# A nanobody against a DUF2277 domain-containing protein

The target was a small DUF2277 domain-containing protein. Its site combined a helical face with neighbouring proline-bearing loops.

Target sequence: MCRNIRTLHNFDPPATNDEVHAAALQYVRKVSGSTRPSAANQAVFDRAVEEIAHITRHLLEDLVTSAPPKDRETEAAKARARARAEVRYGRTG

Starting nanobody: QLQLVESGGGLVQAGGSMRLSCAASRNIANLLVGWHRQAPGKQRELVAKIRGAYPKYADSVKGRFTISRDNTKNTVYLQMNSLKVEDTAVYYCAAYSHRPGGYYWGQGTQVTVSS

Backbone model:
Amino acid sequence: MCRNIRTLHNFDPPATNDEVHAAALQYVRKVSGSTRPSAANQAVFDRAVEEIAHITRHLLEDLVTSAPPKDRETEAAKARARARAEVRYGRTG
Amino acid sequence: QLQLVESGGGLVQAGGSMRLSCAASRNIANLLVGWHRQAPGKQRELVAKIRGAYPKYADSVKGRFTISRDNTKNTVYLQMNSLKVEDTAVYYCAAYSHRPGGYYWGQGTQVTVSS
């Protein structure tokens, strides 16, 4: 699910290499239809992940914003509150 | 690679002021940049950080220290006022860059506050 690719830009603390790599991996898994590539496809899969991570790091570095950095703990608390509100309104499936 | 060079440290009397500079080898306007310090026998600790126009400070320096930036010079400053002996440390400039991801550190500049 694309829900596993979270916003990485403008957080305090900043997105780590691991977070960028994980986002790239989730994208390649989704579009290739493969959670684990076959041996024949391992090299092309790995190259795609690394190239997308590379481009993503440049994107995160070069994006311009006037907004204050988002605090990770504050944003996590907001997400938990929204999830609880959705359960209270019967949105669980 | 991002390179950072600190300057401005030295000896100062308690109650005095000093300004540290951190010059970057490239544009740092979009980066989180900060000052850390390490006193002998202690862990390195965050003093102040800034991203864009949004500074944050450690409690121990609030009201006395000001972090600022001049993006035309790729430079971040730490203005230190009302200095205390406890502020004696090596001060390091650090920036987080995504290319490649991680923190980049200067060599440090010594600040010694005498009573």

Every structure and binding effect described here was predicted by computation, not measured. Numbering is sequential along each chain, not by an antibody scheme, and all substitutions were in the binder.

In the starting design, the first lead, CDR1 and CDR3 converged on the target's helical Glu61. CDR2 met the target loops around Asp12 and Pro69.

## 1. Positions 96 and 98

Valine in place of Tyr96 and tryptophan in place of His98 gave a large predicted loss. In CDR3, Tyr96 had rested on target Pro14 and hydrogen-bonded to the Ala15 backbone, while His98 lay against the helix. The variant could not be placed reliably, but valine lacks tyrosine's reach and hydroxyl, and tryptophan may have been too bulky.

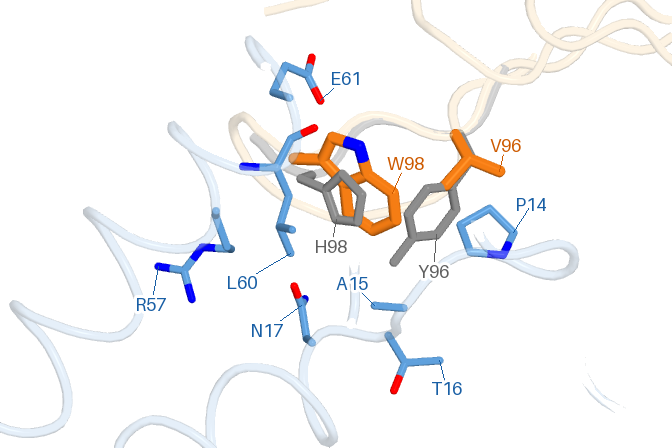
Trp98 and Val96 overlaid on the earlier pose near target Pro14 and Glu61, with old side chains gray, new ones orange and target residues blue. Only one of the repeated predictions is pictured each time, with dashes for its possible hydrogen bonds; the text follows the consensus of the predictions, so the two can differ.

## 2. Positions 30 and 51

Histidine in place of Asn30 (CDR1) and tyrosine in place of Arg51 (CDR2) left predicted affinity about level, and neither was kept. Position 30 traded hydrogen bonds to the target backbone for packing on Val64. Position 51 left target Asn10 and bonded to the Phe11 backbone. These exchanges may have cancelled out.

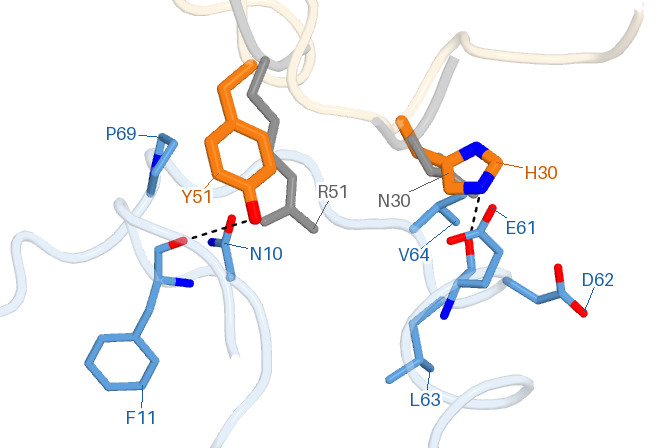
Tyr51 and His30 with target Asn10, Phe11 and Val64.

## 3. Positions 54, 98 and 99

With tryptophan in place of Tyr54 and serine in place of both His98 and Arg99, predicted affinity fell. Tyr54 had lined the target's Ala67–Pro69 stretch, and Arg99 had formed salt bridges with Glu61 and Asp62. The new arrangement was uncertain, though two short serines would probably cover the helix poorly.

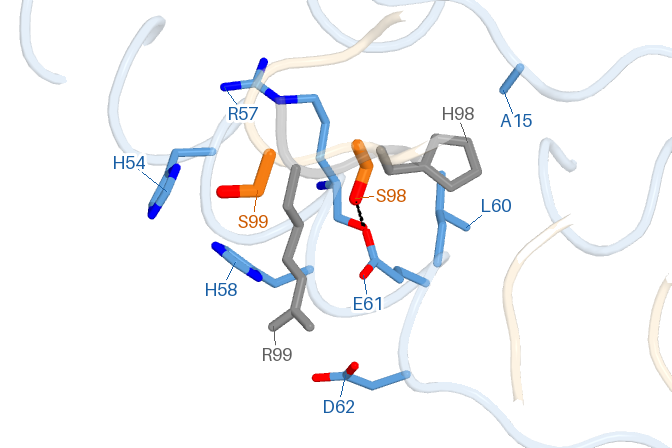
Ser98 and Ser99 with target Arg57, His58 and Glu61.

## 4. Positions 31, 49 and 101

Phenylalanine in place of Leu31, serine in place of Lys49 and lysine in place of Gly101 were expected to make a much weaker binder. The original residues, one in each CDR, had respectively packed against target Glu61, paired with Asp12 and made a backbone hydrogen bond to Asn17. Without a dependable model, the loss could not be apportioned.

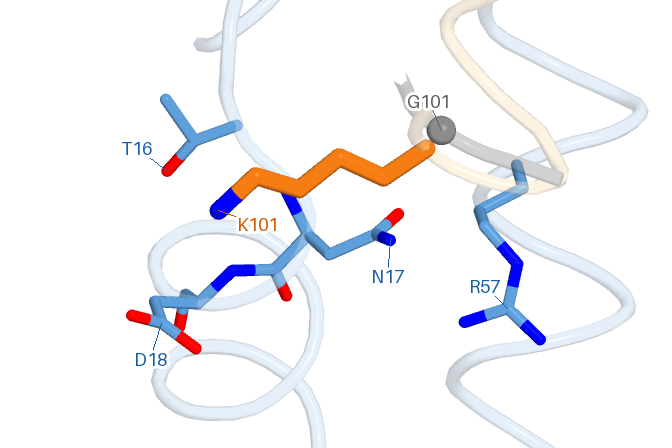
Lys101 overlaid on the earlier pose near target Asn17 and Arg57.

## 5. Positions 31 and 52

Arginine in place of Leu31 and asparagine in place of Gly52 brought a predicted loss. Leu31 had touched target Glu61, whereas Gly52 in CDR2 had no steady partner. No clear binding mode emerged, so contacts did not explain the result.

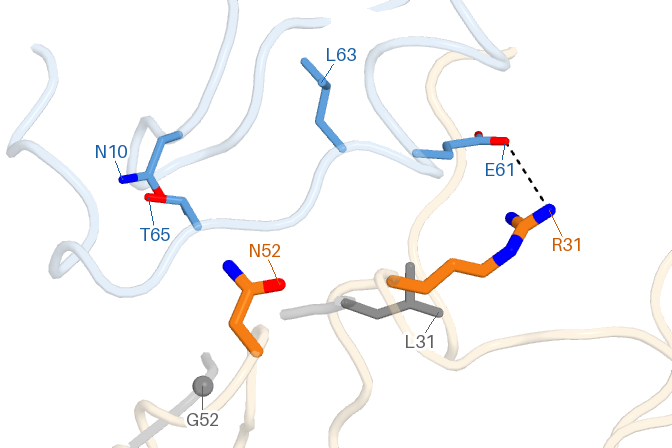
Arg31 and Asn52 with target Asn10 and Glu61.

## 6. Positions 54, 97 and 99

Predicted affinity fell sharply with valine in place of Tyr54, glycine in place of Ser97 and leucine in place of Arg99. The complex was poorly defined, but the substitutions removed the ring lying along target Pro68 and Pro69, together with two polar CDR3 side chains that had held Glu61.

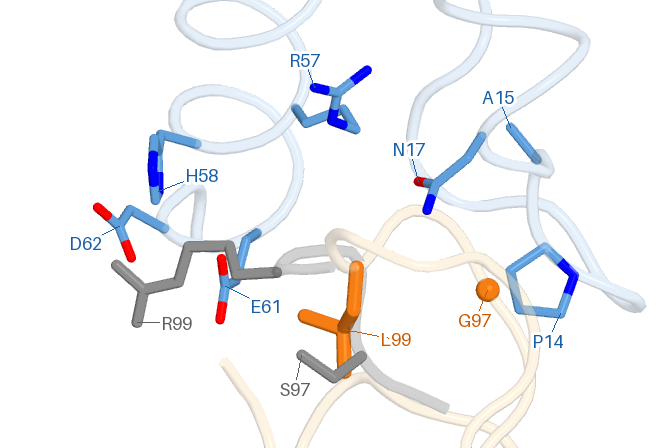
Leu99 and Gly97 with target His58, Glu61 and Asp62.

## 7. Positions 96 and 103

Arginine in place of Tyr96 and isoleucine in place of Tyr103, both in CDR3, produced a large predicted loss. Tyr103 had only grazed target Pro14, while Tyr96 packed against it. Aromatic faces suit proline rings, making Tyr96 the likelier source of the loss, although no trustworthy structure confirmed this.

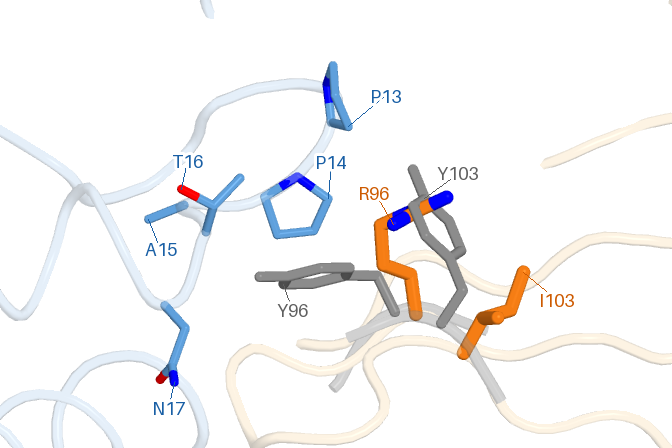
Arg96 and Ile103 with target Pro14 and Ala15.

## 8. Positions 54 and 98

Tryptophan in place of Tyr54 and tyrosine in place of His98 gave a predicted gain, and this design became the current lead. Trp54 preserved the contacts along target Ser66–Pro69. Tyr98 retained histidine's contacts with Ala15, Arg57, Leu60 and Glu61 and also reached Pro14. Its longer side chain may have bridged helix and loop better, but neither substitution was tested alone.

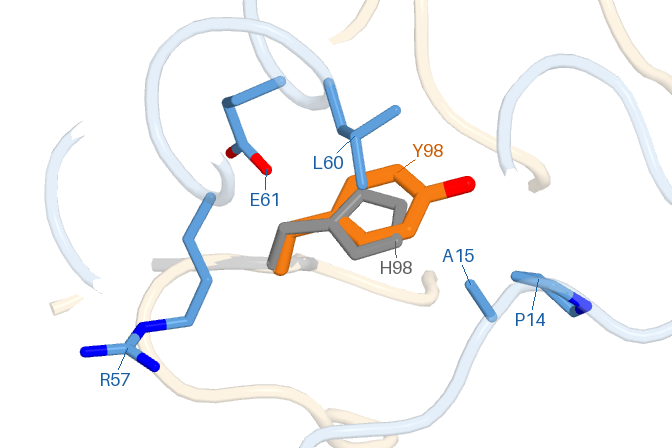
Tyr98 with target Pro14, Ala15, Arg57, Leu60 and Glu61.

## 9. Positions 97 and 100

A design with proline in place of Ser97 and glycine in place of Pro100 was expected to bind far more weakly than the current lead. Ser97 had hydrogen-bonded to target Glu61, while Pro100 merely brushed Asn17. The new geometry was unresolved; losing the hydroxyl or relocating a rigid proline could have disturbed CDR3.

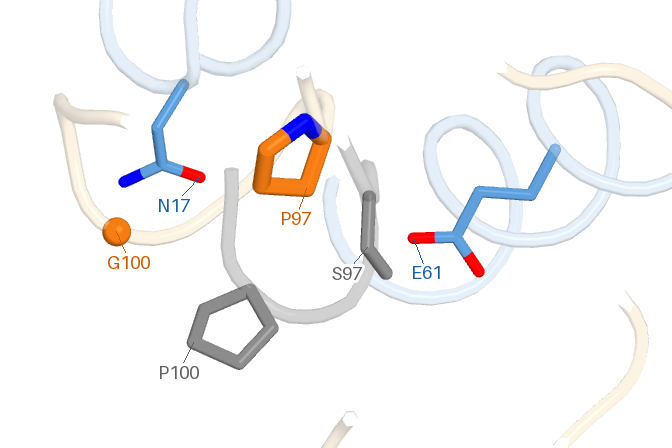
Pro97 and Gly100 with target Asn17 and Glu61.

## 10. Positions 30, 51 and 96

Leucine in place of Asn30, histidine in place of Arg51 and valine in place of Tyr96 lowered predicted affinity steeply. Hydrogen bonds were at stake in all three CDRs: Asn30 to the backbone of target Asp62 and Leu63, Arg51 to His9 and Asn10, and Tyr96 to the Ala15 backbone. No credible placement showed what replaced them.

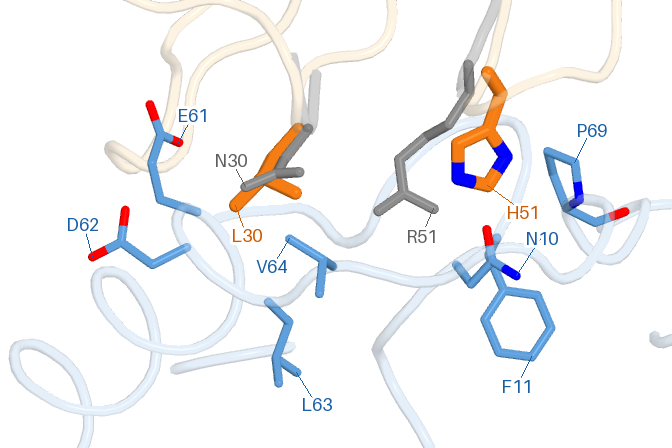
His51 and Leu30 overlaid on the earlier pose near target Asn10 and Leu63.

## 11. Positions 51, 54 and 100

With tyrosine in place of each of Arg51, Trp54 and Pro100, predicted affinity rose, and all three were carried forward. Tyr51 gave up the bonds to target His9 and Asn10 but stayed against Pro69, and the restored Tyr54 matched tryptophan's contacts. The Tyr100 backbone took over Gly101's hydrogen bond to target Asn17, while binder Arg99 gained a backbone bond to Glu61 and regained its Asp62 salt bridge. CDR3 may have seated better, though no single substitution could be credited.

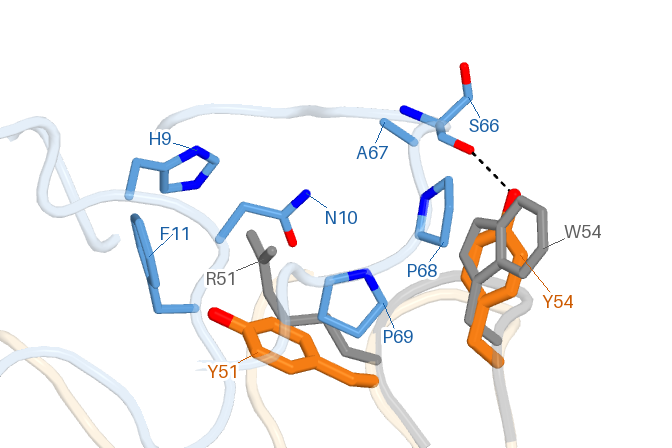
Tyr54 and Tyr51 with target Asn10, Ser66 and Pro69.

## 12. Positions 30, 51 and 99

Histidine in place of Asn30, isoleucine in place of Tyr51 and serine in place of Arg99 led to a predicted loss. Ile51 still met target Pro69 and added Asp12, but His30 dropped the bonds to the target backbone. Ser99 kept hydrogen bonds to His58 and Glu61 while forfeiting arginine's packing and salt bridges, plausibly loosening the hold on the helix.

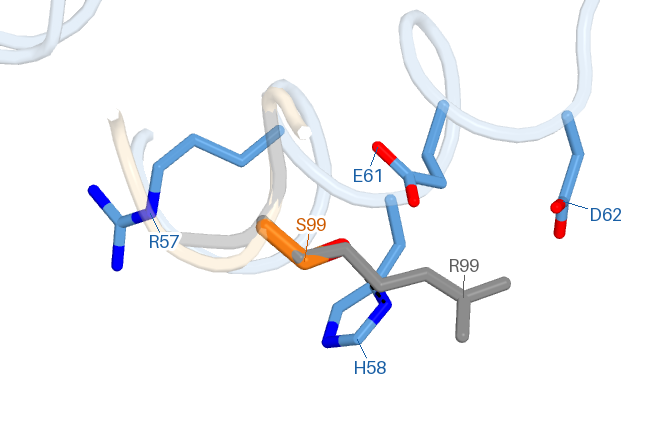
Ser99 with target His58, Glu61 and Asp62.

## 13. Positions 51, 97 and 99

A large predicted loss followed arginine in place of Tyr51 and lysine in place of both Ser97 and Arg99. Both CDR3 residues had engaged target Glu61, and the new contacts could not be established. Since earlier leads had tolerated Arg51, suspicion fell on the lysines, particularly a long chain where a small serine had fitted.

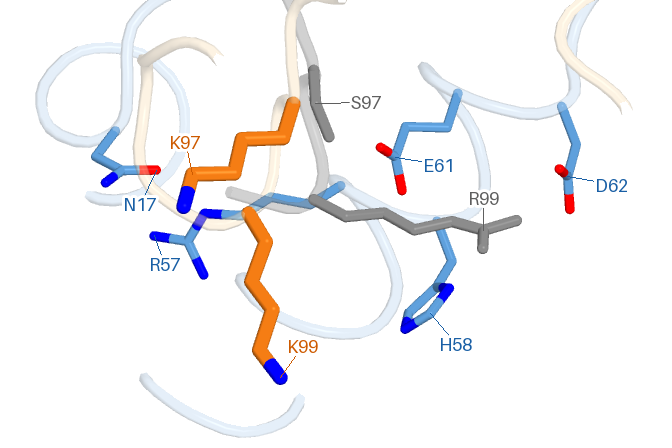
Lys99 and Lys97 with target Glu61 and Asp62.

## 14. Positions 51, 98 and 99

Glutamine in place of Tyr51, histidine in place of Tyr98 and threonine in place of Arg99 were expected to give a weaker binder. Gln51 remained on target Pro69, but His98 fell short of Pro14. Thr99 hydrogen-bonded to Glu61, yet arginine's salt bridges disappeared, as did one from binder Arg26. Reduced packing and charge pairing may both have mattered.

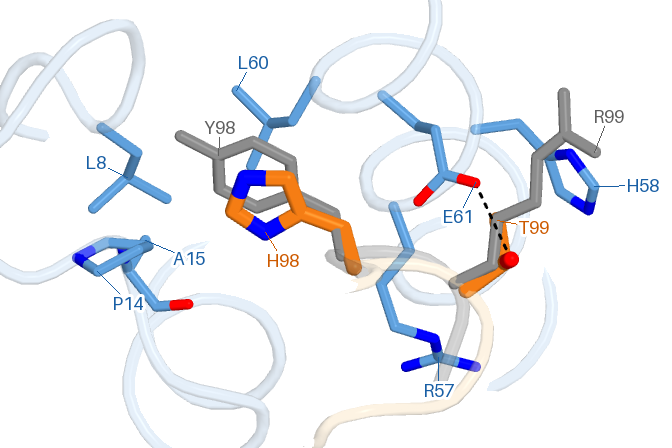
His98 and Thr99 with target Pro14, His58 and Glu61.

## 15. Positions 51 and 97

Glutamine in place of Tyr51 and tyrosine in place of Ser97 sent predicted affinity far down. Gln51 kept target Pro69 and added a bond to the Phe11 backbone. Tyr97 pressed against Glu61 without serine's hydrogen bond, and binder Arg26 and Arg99 both lost their salt bridges to that glutamate. The bulky ring probably disrupted this polar cluster.

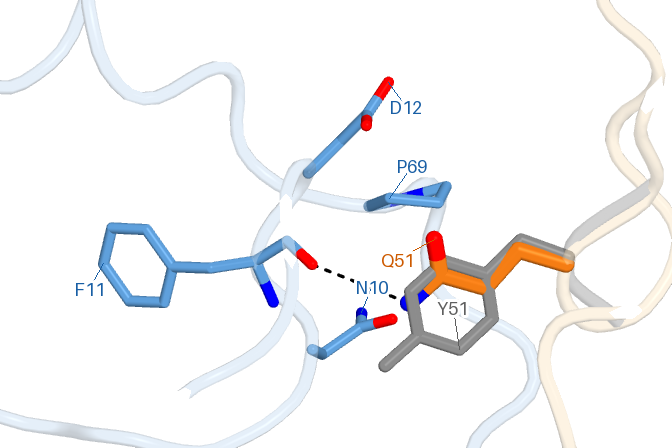
Gln51 with target Phe11, Asp12 and Pro69.

## 16. Positions 31, 53 and 99

Arginine in place of Leu31, glycine in place of Ala53 and valine in place of Arg99 yielded a predicted gain and a new lead. Arg31 formed a salt bridge with target Glu61 as those from binder Arg26 and Arg99 vanished. Val99 packed against Arg57, His58 and Glu61 and kept the backbone bond to Glu61. Gly53 made no steady contact, though its CDR2 neighbour Tyr51 now reached target Asp12 and the Phe11 backbone.

Arg31 may have supplied the charge given up at position 99. It had also appeared in the predicted loss of design 5, so any benefit apparently depended on the accompanying residues.

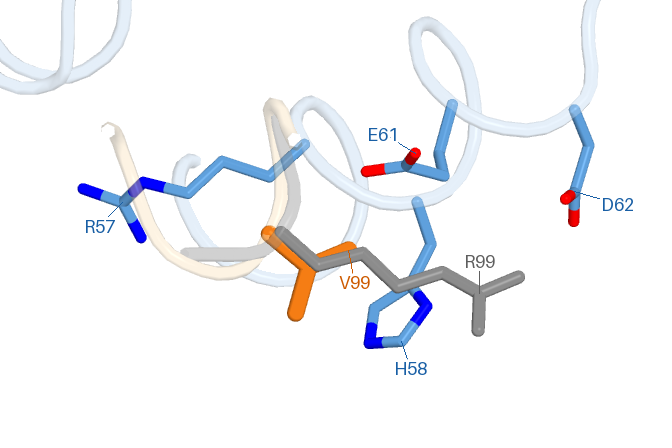
Val99 with target Arg57, His58 and Glu61.

## What the predictions favored

Design 16 was the best overall and was expected to be a far stronger binder than the start. It carried Arg31, Tyr51, Gly53, Tyr98, Val99 and Tyr100, and its interface was modelled with moderate confidence.

Final sequence: QLQLVESGGGLVQAGGSMRLSCAASRNIANRLVGWHRQAPGKQRELVAKIYGGYPKYADSVKGRFTISRDNTKNTVYLQMNSLKVEDTAVYYCAAYSYVYGGYYWGQGTQVTVSS

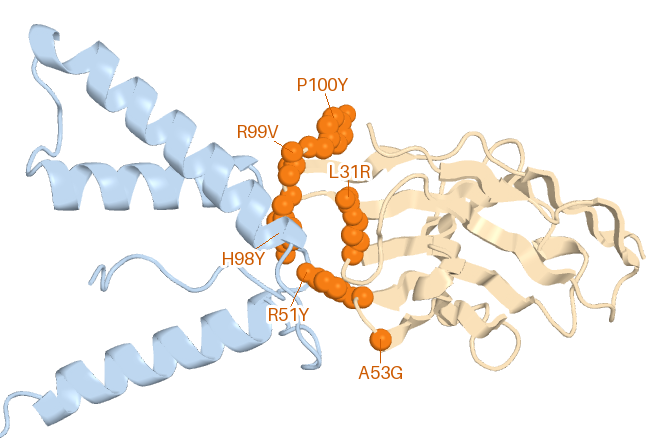
The final complex, with the target pale blue, the binder pale orange and side chains that differ from the start as orange spheres.

The predictions favored aromatic rings against the target's prolines: binder Tyr96 and Tyr98, assisted by Leu32, at Pro14, and Tyr51 and a tyrosine or tryptophan at 54 near Pro69. They also favored partners for its acidic residues, with Lys49 and Lys56 at Asp12, and the small Ser97 plus a nearby arginine at Glu61. Position 99 accepted arginine or, alongside Arg31, valine packed against the helix.

The changes to avoid were replacements of Tyr96 or Ser97, which always accompanied large predicted losses, and small polar residues at 99, which accompanied more moderate ones. Because substitutions always came in groups, each of these preferences remained an inference.